The target was a WXG100 family type VII secretion target protein from Pseudogracilibacillus auburnensis.

Target sequence: MDVIIDSKKLAEAKQIASNIETSIKRTEMYCGTLVSTVASSSWKGKSRDAFLSYIEIIEGYHKDLTSAVQLQTQALNNLERYINEFSKDNRVSRIRNL

The site ran along its helices, from A13 to T37 and from S47 to Q72, and included W43 in the loop between them. It mixed hydrophobic residues such as I20, L34, F51 and L65 with polar ones such as S23, T27 and H62. The starting design, an 85-residue minibinder, lay against this surface with its second and third helices.

Starting sequence: MTKEEVKKEYKKHKKKNKKFLKDIDLIEDEDLKEKVLKIYKSEQDLIENFVNNDDEESFEIAKKYLELVDEFFKKLLELIKEDEE

This is the structural model for those sequences.
């Protein structure tokens, strides 16, 4: 079994996680703009309150998604650091054996 | 949950896209329509990124998110329609 980590796959995974965080931030910005639009409109009553409550629900889930992606990004960064330290140790080991 | 199961759920979600876009286009308030459309497109981009993420834990999150987004826009558009009537 080969346990070699593909550095290209690692970089791609980090980029996907970064793209997800950027997409969440953009979506949260648009949700804020929508809330402001509804708040300044003539829309009143329980349907307006329900509308805004649904936006709050999706915004809460966006925070959960952000937390999950940040944990993934942290794990990917830790893996990258371990790979770099392993590569440094291999160069030191070769020097000593000479 | 497998990557194939998530892809299947994603296809079910995408089948609804044409109807959602048609319902958004029917919104009378042009400012509201523009903002709802931006959120809808942004949510679709986010879903696609999650579906393409090869992390098994992300697949479970993506499935729950697909279901939530569908319900969210269904309810949001119903409430807008009721207000504009």
């Amino acid at each position: 079994m080969d346990v070699i980590i593909d550095s290209k796959k690692l970089a791609e995974a980090k980029q996907i996680a970064s793209n997800i965080e950027t997409s969440i931030k953009r979506t949260e910005m648009y949700c804020g703009t929508l809330v402001s639009t509804v708040a300044s409109s003539s829309w009143k009553g329980k349907s307006r309150d329900a509308f805004l409550s649904y936006i709050e629900i999706i915004e809460g889930y966006h925070k959960d998604l952000t937390s999950a992606v940040q944990l993934q990004t942290q794990a990917l960064n830790n893996l990258e650091r371990y790979i770099n330290e392993f590569s440094k140790d291999n160069r030191v080991s070769r020097i000593r054996n000479l | 949950m497998t990557k194939e199961e998530v892809k299947k759920e994603y296809k079910k979600h995408k089948k609804k896209n044409k109807k959602f876009l048609k319902d958004i286009d029917l919104i009378e308030d042009e400012d509201l329509k523009e903002k709802v459309l931006k959120i809808y497109k942004s949510e679709q981009d986010l879903i696609e990124n999650f579906v393409n993420n090869d992390d098994e834990e992300s697949f479970e999150i993506a499935k729950k998110y697909l279901e939530l987004v569908d319900e969210f826009f269904k309810k949001l558009l119903e409430l807008i329609k009721e207000d504009e009537e």

All structures and outcomes here were computed, and none was measured. Each round mutated the best design so far, called the reference, and was compared with it.

Round 1 tested K35L in the binder's second helix, where the lysine lay against target T33, L34 and T37 and hydrogen-bonded to T37. Introduced into this binder, K35L was predicted to impair binding. The complex could not be modelled with confidence, so the leucine's contacts were unknown. Leucine has no side-chain hydrogen-bond donor, and losing the link to T37 may have mattered.

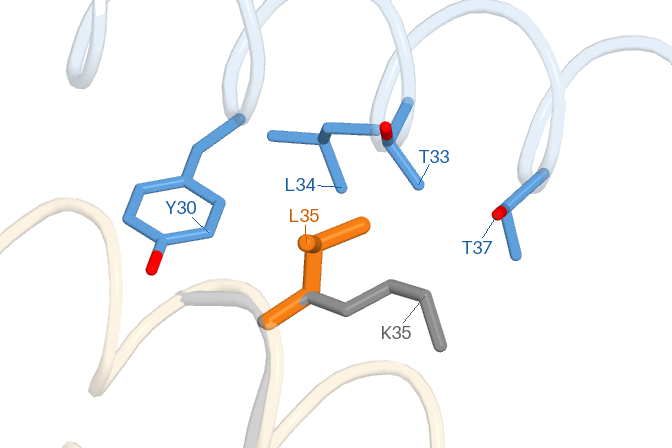
K35L beside target T33, L34 and T37, with the old side chain gray, the new one orange and target residues blue. Only one of the repeated predictions is pictured each time, with dashes for its possible hydrogen bonds; the text goes by what most predictions agree on, which may be fewer bonds.

Round 2 tested N49A, further along the same helix, where the asparagine hydrogen-bonded to target S23. As a variant of the reference, N49A was a weaker predicted binder. No reliable arrangement of the two chains emerged. Alanine was perhaps too short and too nonpolar to replace the asparagine.

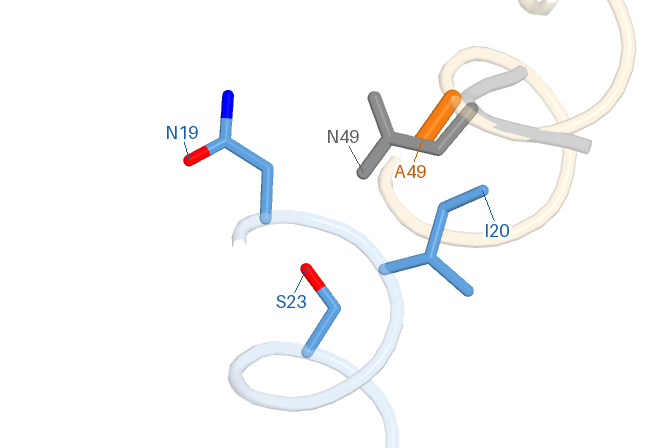
N49A with target N19, I20 and S23.

Round 3 combined K35N, I61L, Y65F and D83V. Binder K35 had the contacts around target T37 already described. In the third helix, binder I61 grazed target L65 and A68, binder Y65 rested on target H62 and L65 with a hydrogen bond to H62, and binder D83 touched target W43. The variant seemed, in the model, to bind less strongly than the reference. Its placement was uncertain and no single mutation could be blamed, though shortening residue 35 and removing the tyrosine hydroxyl put two hydrogen bonds at risk.

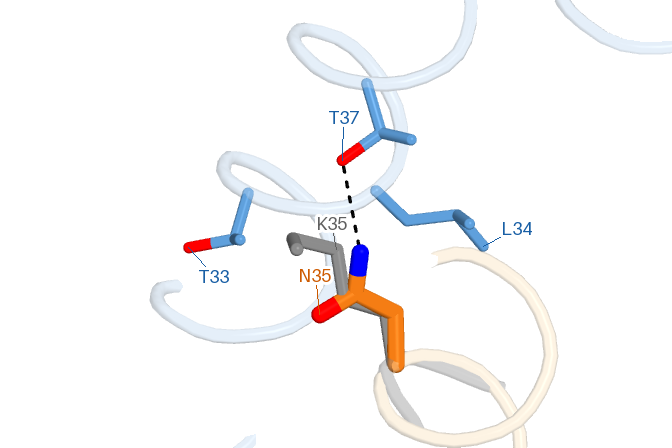
K35N with target T33, L34 and T37.

Round 4 tested L46G in the second helix, where the leucine sat against target S23 and I24. According to the prediction, L46G made the binder worse at holding the target. There was no dependable bound structure to inspect. Glycine probably left a gap in the interface, and may also have loosened the helix.

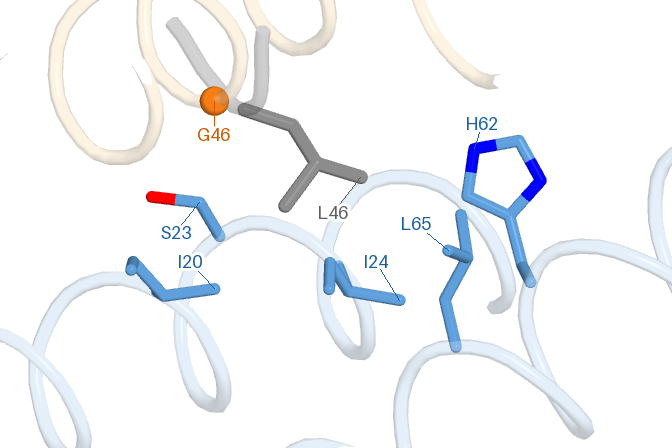
L46G among target I20, S23, I24, H62 and L65.

Round 5 combined K38Q, V69S, L76R and L79W. Binder K38 lay on target Y30, binder V69 just reached target I58, and binder L76 met target F51. Binder L79 nestled among target S47, A50, F51 and Y54. With these mutations, predicted binding went down sharply. The model could not place the binder reliably. A charge and a bulky ring on the hydrophobic patch around target F51 were plausible causes, but neither was tested alone.

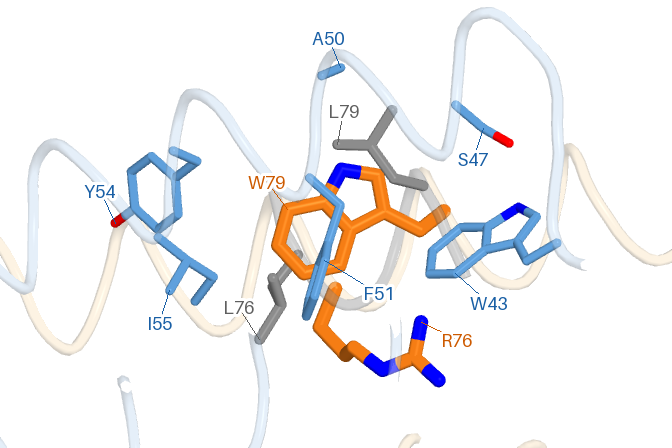
L79W and L76R near target W43, F51 and Y54.

Round 6 tested L46I, again replacing the leucine that faced target S23 and I24. Introduced into this binder, L46I greatly improved predicted binding, and the variant became the reference. The isoleucine kept both contacts and also reached target T27. The two side chains have the same size and similar hydrophobicity, so the gain probably came from shape, with isoleucine's branch near the backbone fitting this spot better.

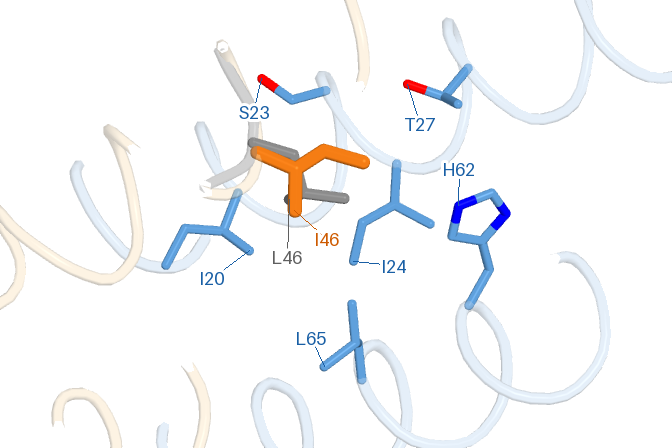
L46I with target S23, I24 and T27.

Round 7 tested N53M at the end of the second helix. In the reference, the asparagine touched target I16 and hydrogen-bonded to target Q72. N53M was a stronger predicted binder and was carried forward. The methionine stayed on I16 without the hydrogen bond, suggesting that a flexible nonpolar chain suited this neighbor better than an amide did. Other contacts shifted too: binder Y65 gained target I58 and binder E43 packed against target H62, while binder I46 lost target T27. That T27 contact was therefore unlikely to be the whole explanation for round 6.

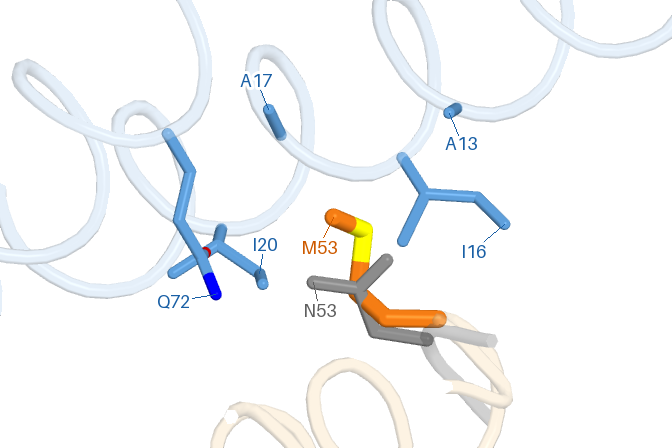
N53M near target A13, I16 and Q72.

Round 8 tested S42G in the second helix, where the serine touched target T27 and Y30 and hydrogen-bonded to T27. The modelled variant seemed to bind about as strongly as the reference, and was not kept. The glycine only brushed T27, while binder L76 picked up target I55. The serine's hydrogen bond apparently contributed little on balance.

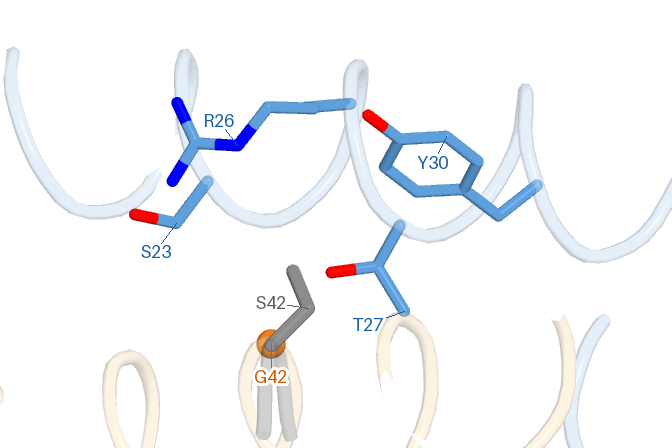
S42G with target T27 and Y30.

Round 9 tested F50L in the second helix, whose phenylalanine rested on target I20 and L65. According to the prediction, F50L left the binder worse at holding the target. The leucine reached the same two residues, and nearby contacts were reshuffled, with binder Y65 losing target I58. The smaller side chain probably covered this hydrophobic patch less fully than the ring had.

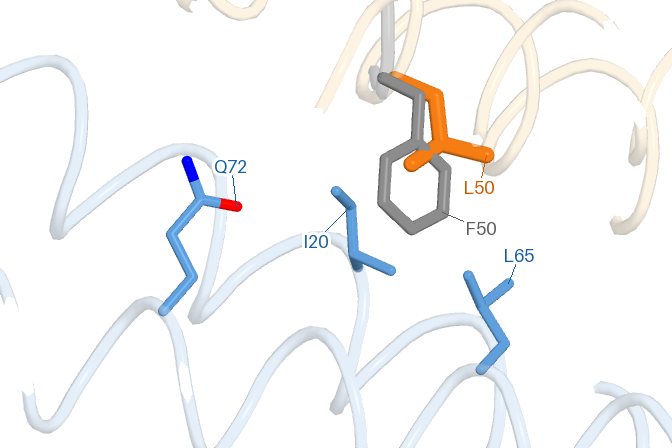
F50L with target I20, L65 and Q72.

Round 10 combined S42G, K64R, L68A and D83E. Binder S42 still touched target T27 and Y30, and binder K64 had no lasting contact with the target. Binder L68 lay against target Y61, and binder D83 against target W43. Predicted binding went up, and all four mutations entered the reference. G42 skimmed target T27, R64 stayed clear of the target, and the binder's new A68 still touched target Y61. E83 kept the contact with target W43 and added a hydrogen bond to it, plausibly through its longer reach. Since S42G alone had been neutral, the benefit likely involved the other three, but it could not be assigned to any one.

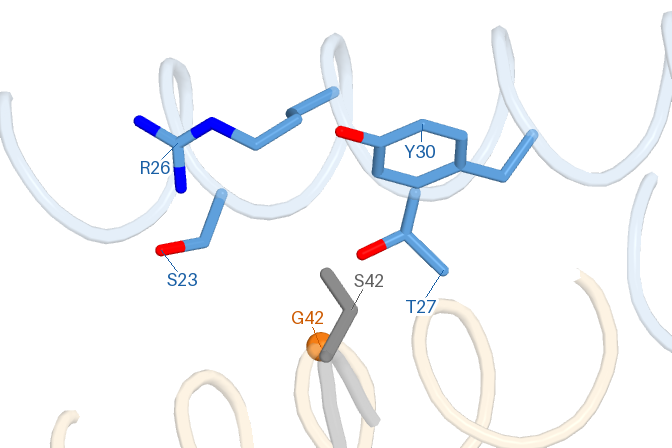
S42G with target S23, R26, T27 and Y30.

Round 11 tested I39L in the second helix, where the isoleucine met target Y30, C31 and L34. Introduced into this binder, I39L had essentially no predicted effect and was set aside. The leucine kept Y30 and C31 but not L34. Binder D45 traded a hydrogen bond to target S23 for a salt bridge with target R26, binder G42 bonded to target T27 through its backbone, and binder K35 lost its bond to target T37. The gains and losses may have cancelled.

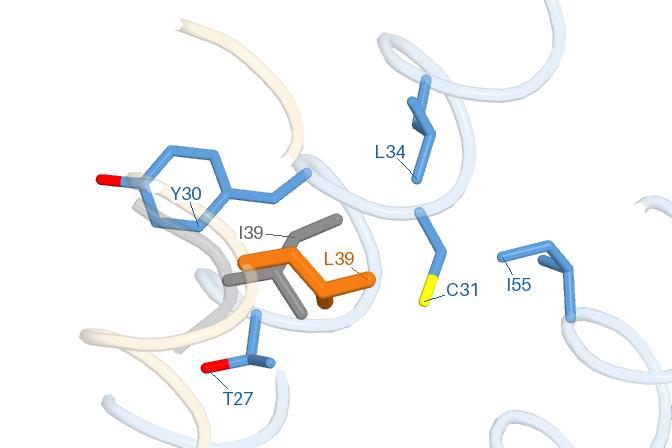
I39L with target Y30, C31 and L34.

Round 12 tested D31E near the start of the second helix, where the aspartate scarcely reached target T37. D31E was predicted to be about as effective a binder as the reference, which stayed unchanged. The longer glutamate touched T37 and hydrogen-bonded to it. At the rim of the interface, where water competes for polar groups, such a bond was perhaps worth little.

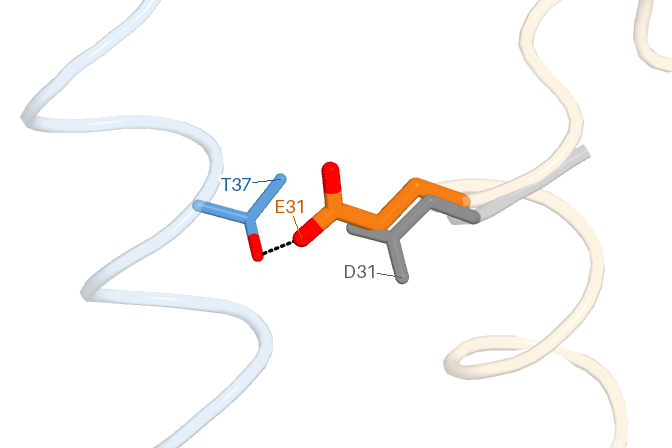
D31E beside target T37.

Round 13 tested F50E, replacing the ring that covered target I20 and L65. In the model, this variant seemed to bind less strongly than the reference. The glutamate kept I20 but lost L65, and binder E83 lost its hydrogen bond to target W43. A carboxylate is a poor partner for aliphatic side chains. Together with F50L, this suggested that the position needed both bulk and hydrophobicity.

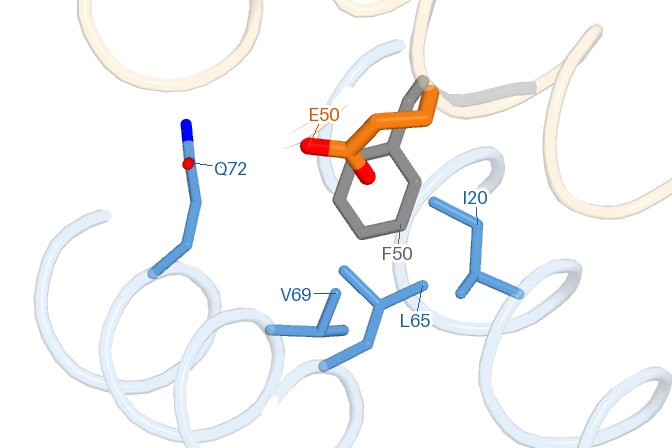
F50E with target I20, L65 and V69.

Round 14 tested I80D late in the third helix, where the isoleucine sat against target W43 and F51. According to the prediction, I80D made the binder much worse at holding the target. The aspartate made no persistent contact, binder E83 let go of target W43, and the distant bond from binder K35 to target T37 also disappeared. A short, charged side chain facing two aromatic rings probably released this end of the helix.

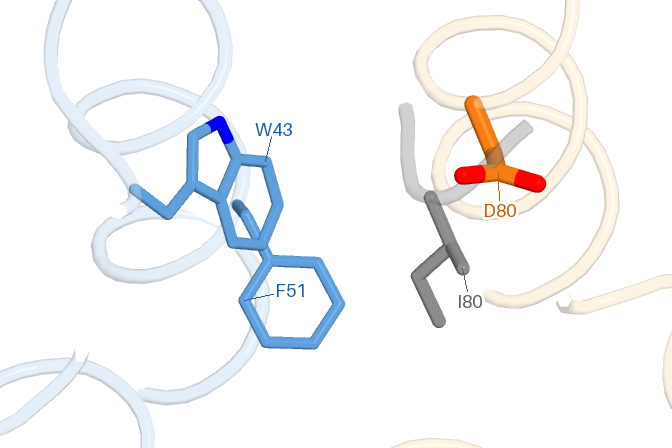
I80D with target W43 and F51.

Round 15 tested I61L alone. This third-helix isoleucine only lightly touched target L65, A68 and Q72. With I61L, predicted binding stayed put, and the reference was retained. The leucine made the same faint contacts, so the position was probably too peripheral for the difference in shape to count.

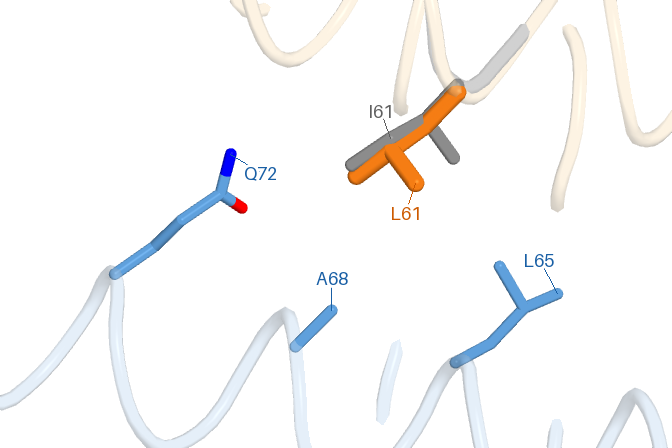
I61L with target L65, A68 and Q72.

Round 16 tested I46W, replacing the isoleucine that lay on target S23 and I24. Introduced into this binder, I46W severely impaired predicted binding. The tryptophan kept I24, lost S23 and extended to target L65, while binder Y65 lost both target I58 and its hydrogen bond to target H62. The large ring seemed to crowd a space suited to a medium-sized side chain, disturbing the tyrosine.

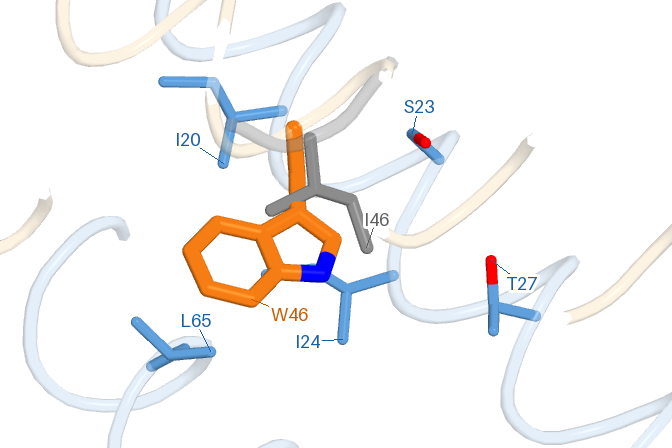
I46W with target S23, I24 and L65.

Round 17 combined I46S, Y65I, L76Q and L79E. Binder I46 touched target S23 and I24, and binder Y65 lay among target I58, Y61 and L65 while hydrogen-bonding to target H62. Binder L76 met target F51, and binder L79 contacted target W43, S47, A50, F51 and Y54. As a variant of the reference, this was a far weaker predicted binder. No trustworthy complex was obtained. Three hydrophobic side chains had become polar and the tyrosine was gone, so several losses may have added up.

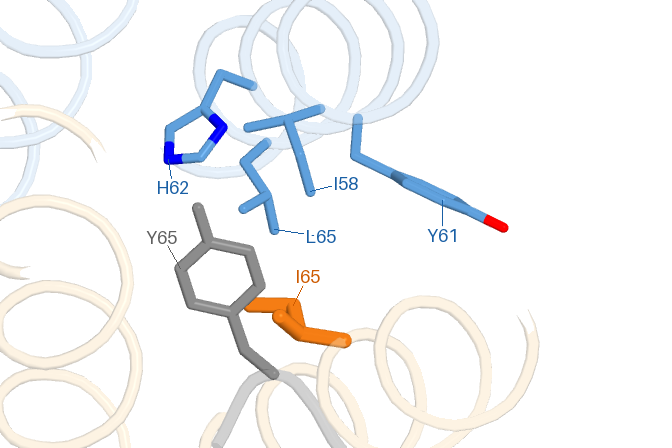
Y65I with target I58, Y61, H62 and L65.

The best design overall was the reference from round 10, carrying S42G, L46I, N53M, K64R, L68A and D83E. It was predicted to bind far better than the start, and its interface was modelled with confidence.

Final sequence: MTKEEVKKEYKKHKKKNKKFLKDIDLIEDEDLKEKVLKIYKGEQDIIENFVNMDDEESFEIAKRYLEAVDEFFKKLLELIKEEEE

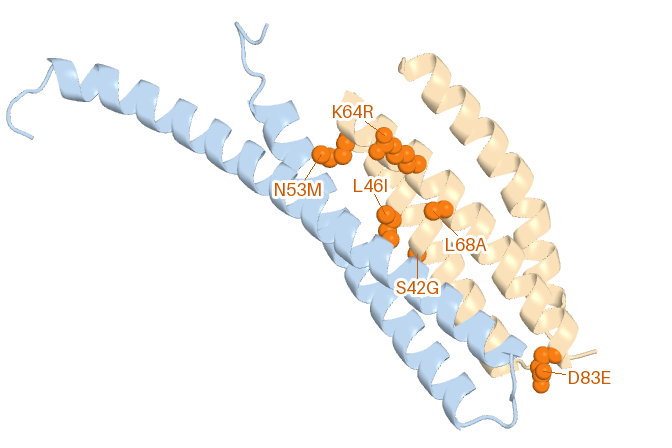
The whole final complex, with the target pale blue, the binder pale orange and the side chains that differ from the start as orange spheres.

For this target, the predictions favored well-fitted hydrophobic side chains along both binder helices. The clearest preferences were isoleucine at binder position 46 against target S23 and I24, phenylalanine at 50 over target I20 and L65, methionine at 53 beside target I16, and isoleucine at 80 against target W43 and F51. Binder F72, L76 and L79 covered the patch around target F51 and Y54, though none was tested alone. Among polar residues, the predictions favored keeping binder K35 near target T37 and binder N49 near target I20 and S23. The hydrogen bonds from binder Y65 to target H62 and from binder E83 to target W43 were present in the best design, but their separate value was not established.

Binder positions 31, 39, 42 and 61 tolerated the modest changes tried, and adding a hydrogen bond at the rim was not enough to help. The predictions argued against glycine or tryptophan at binder position 46, a smaller side chain at 50, and acidic residues at 50 or 80, where they would face the target's hydrophobic surface.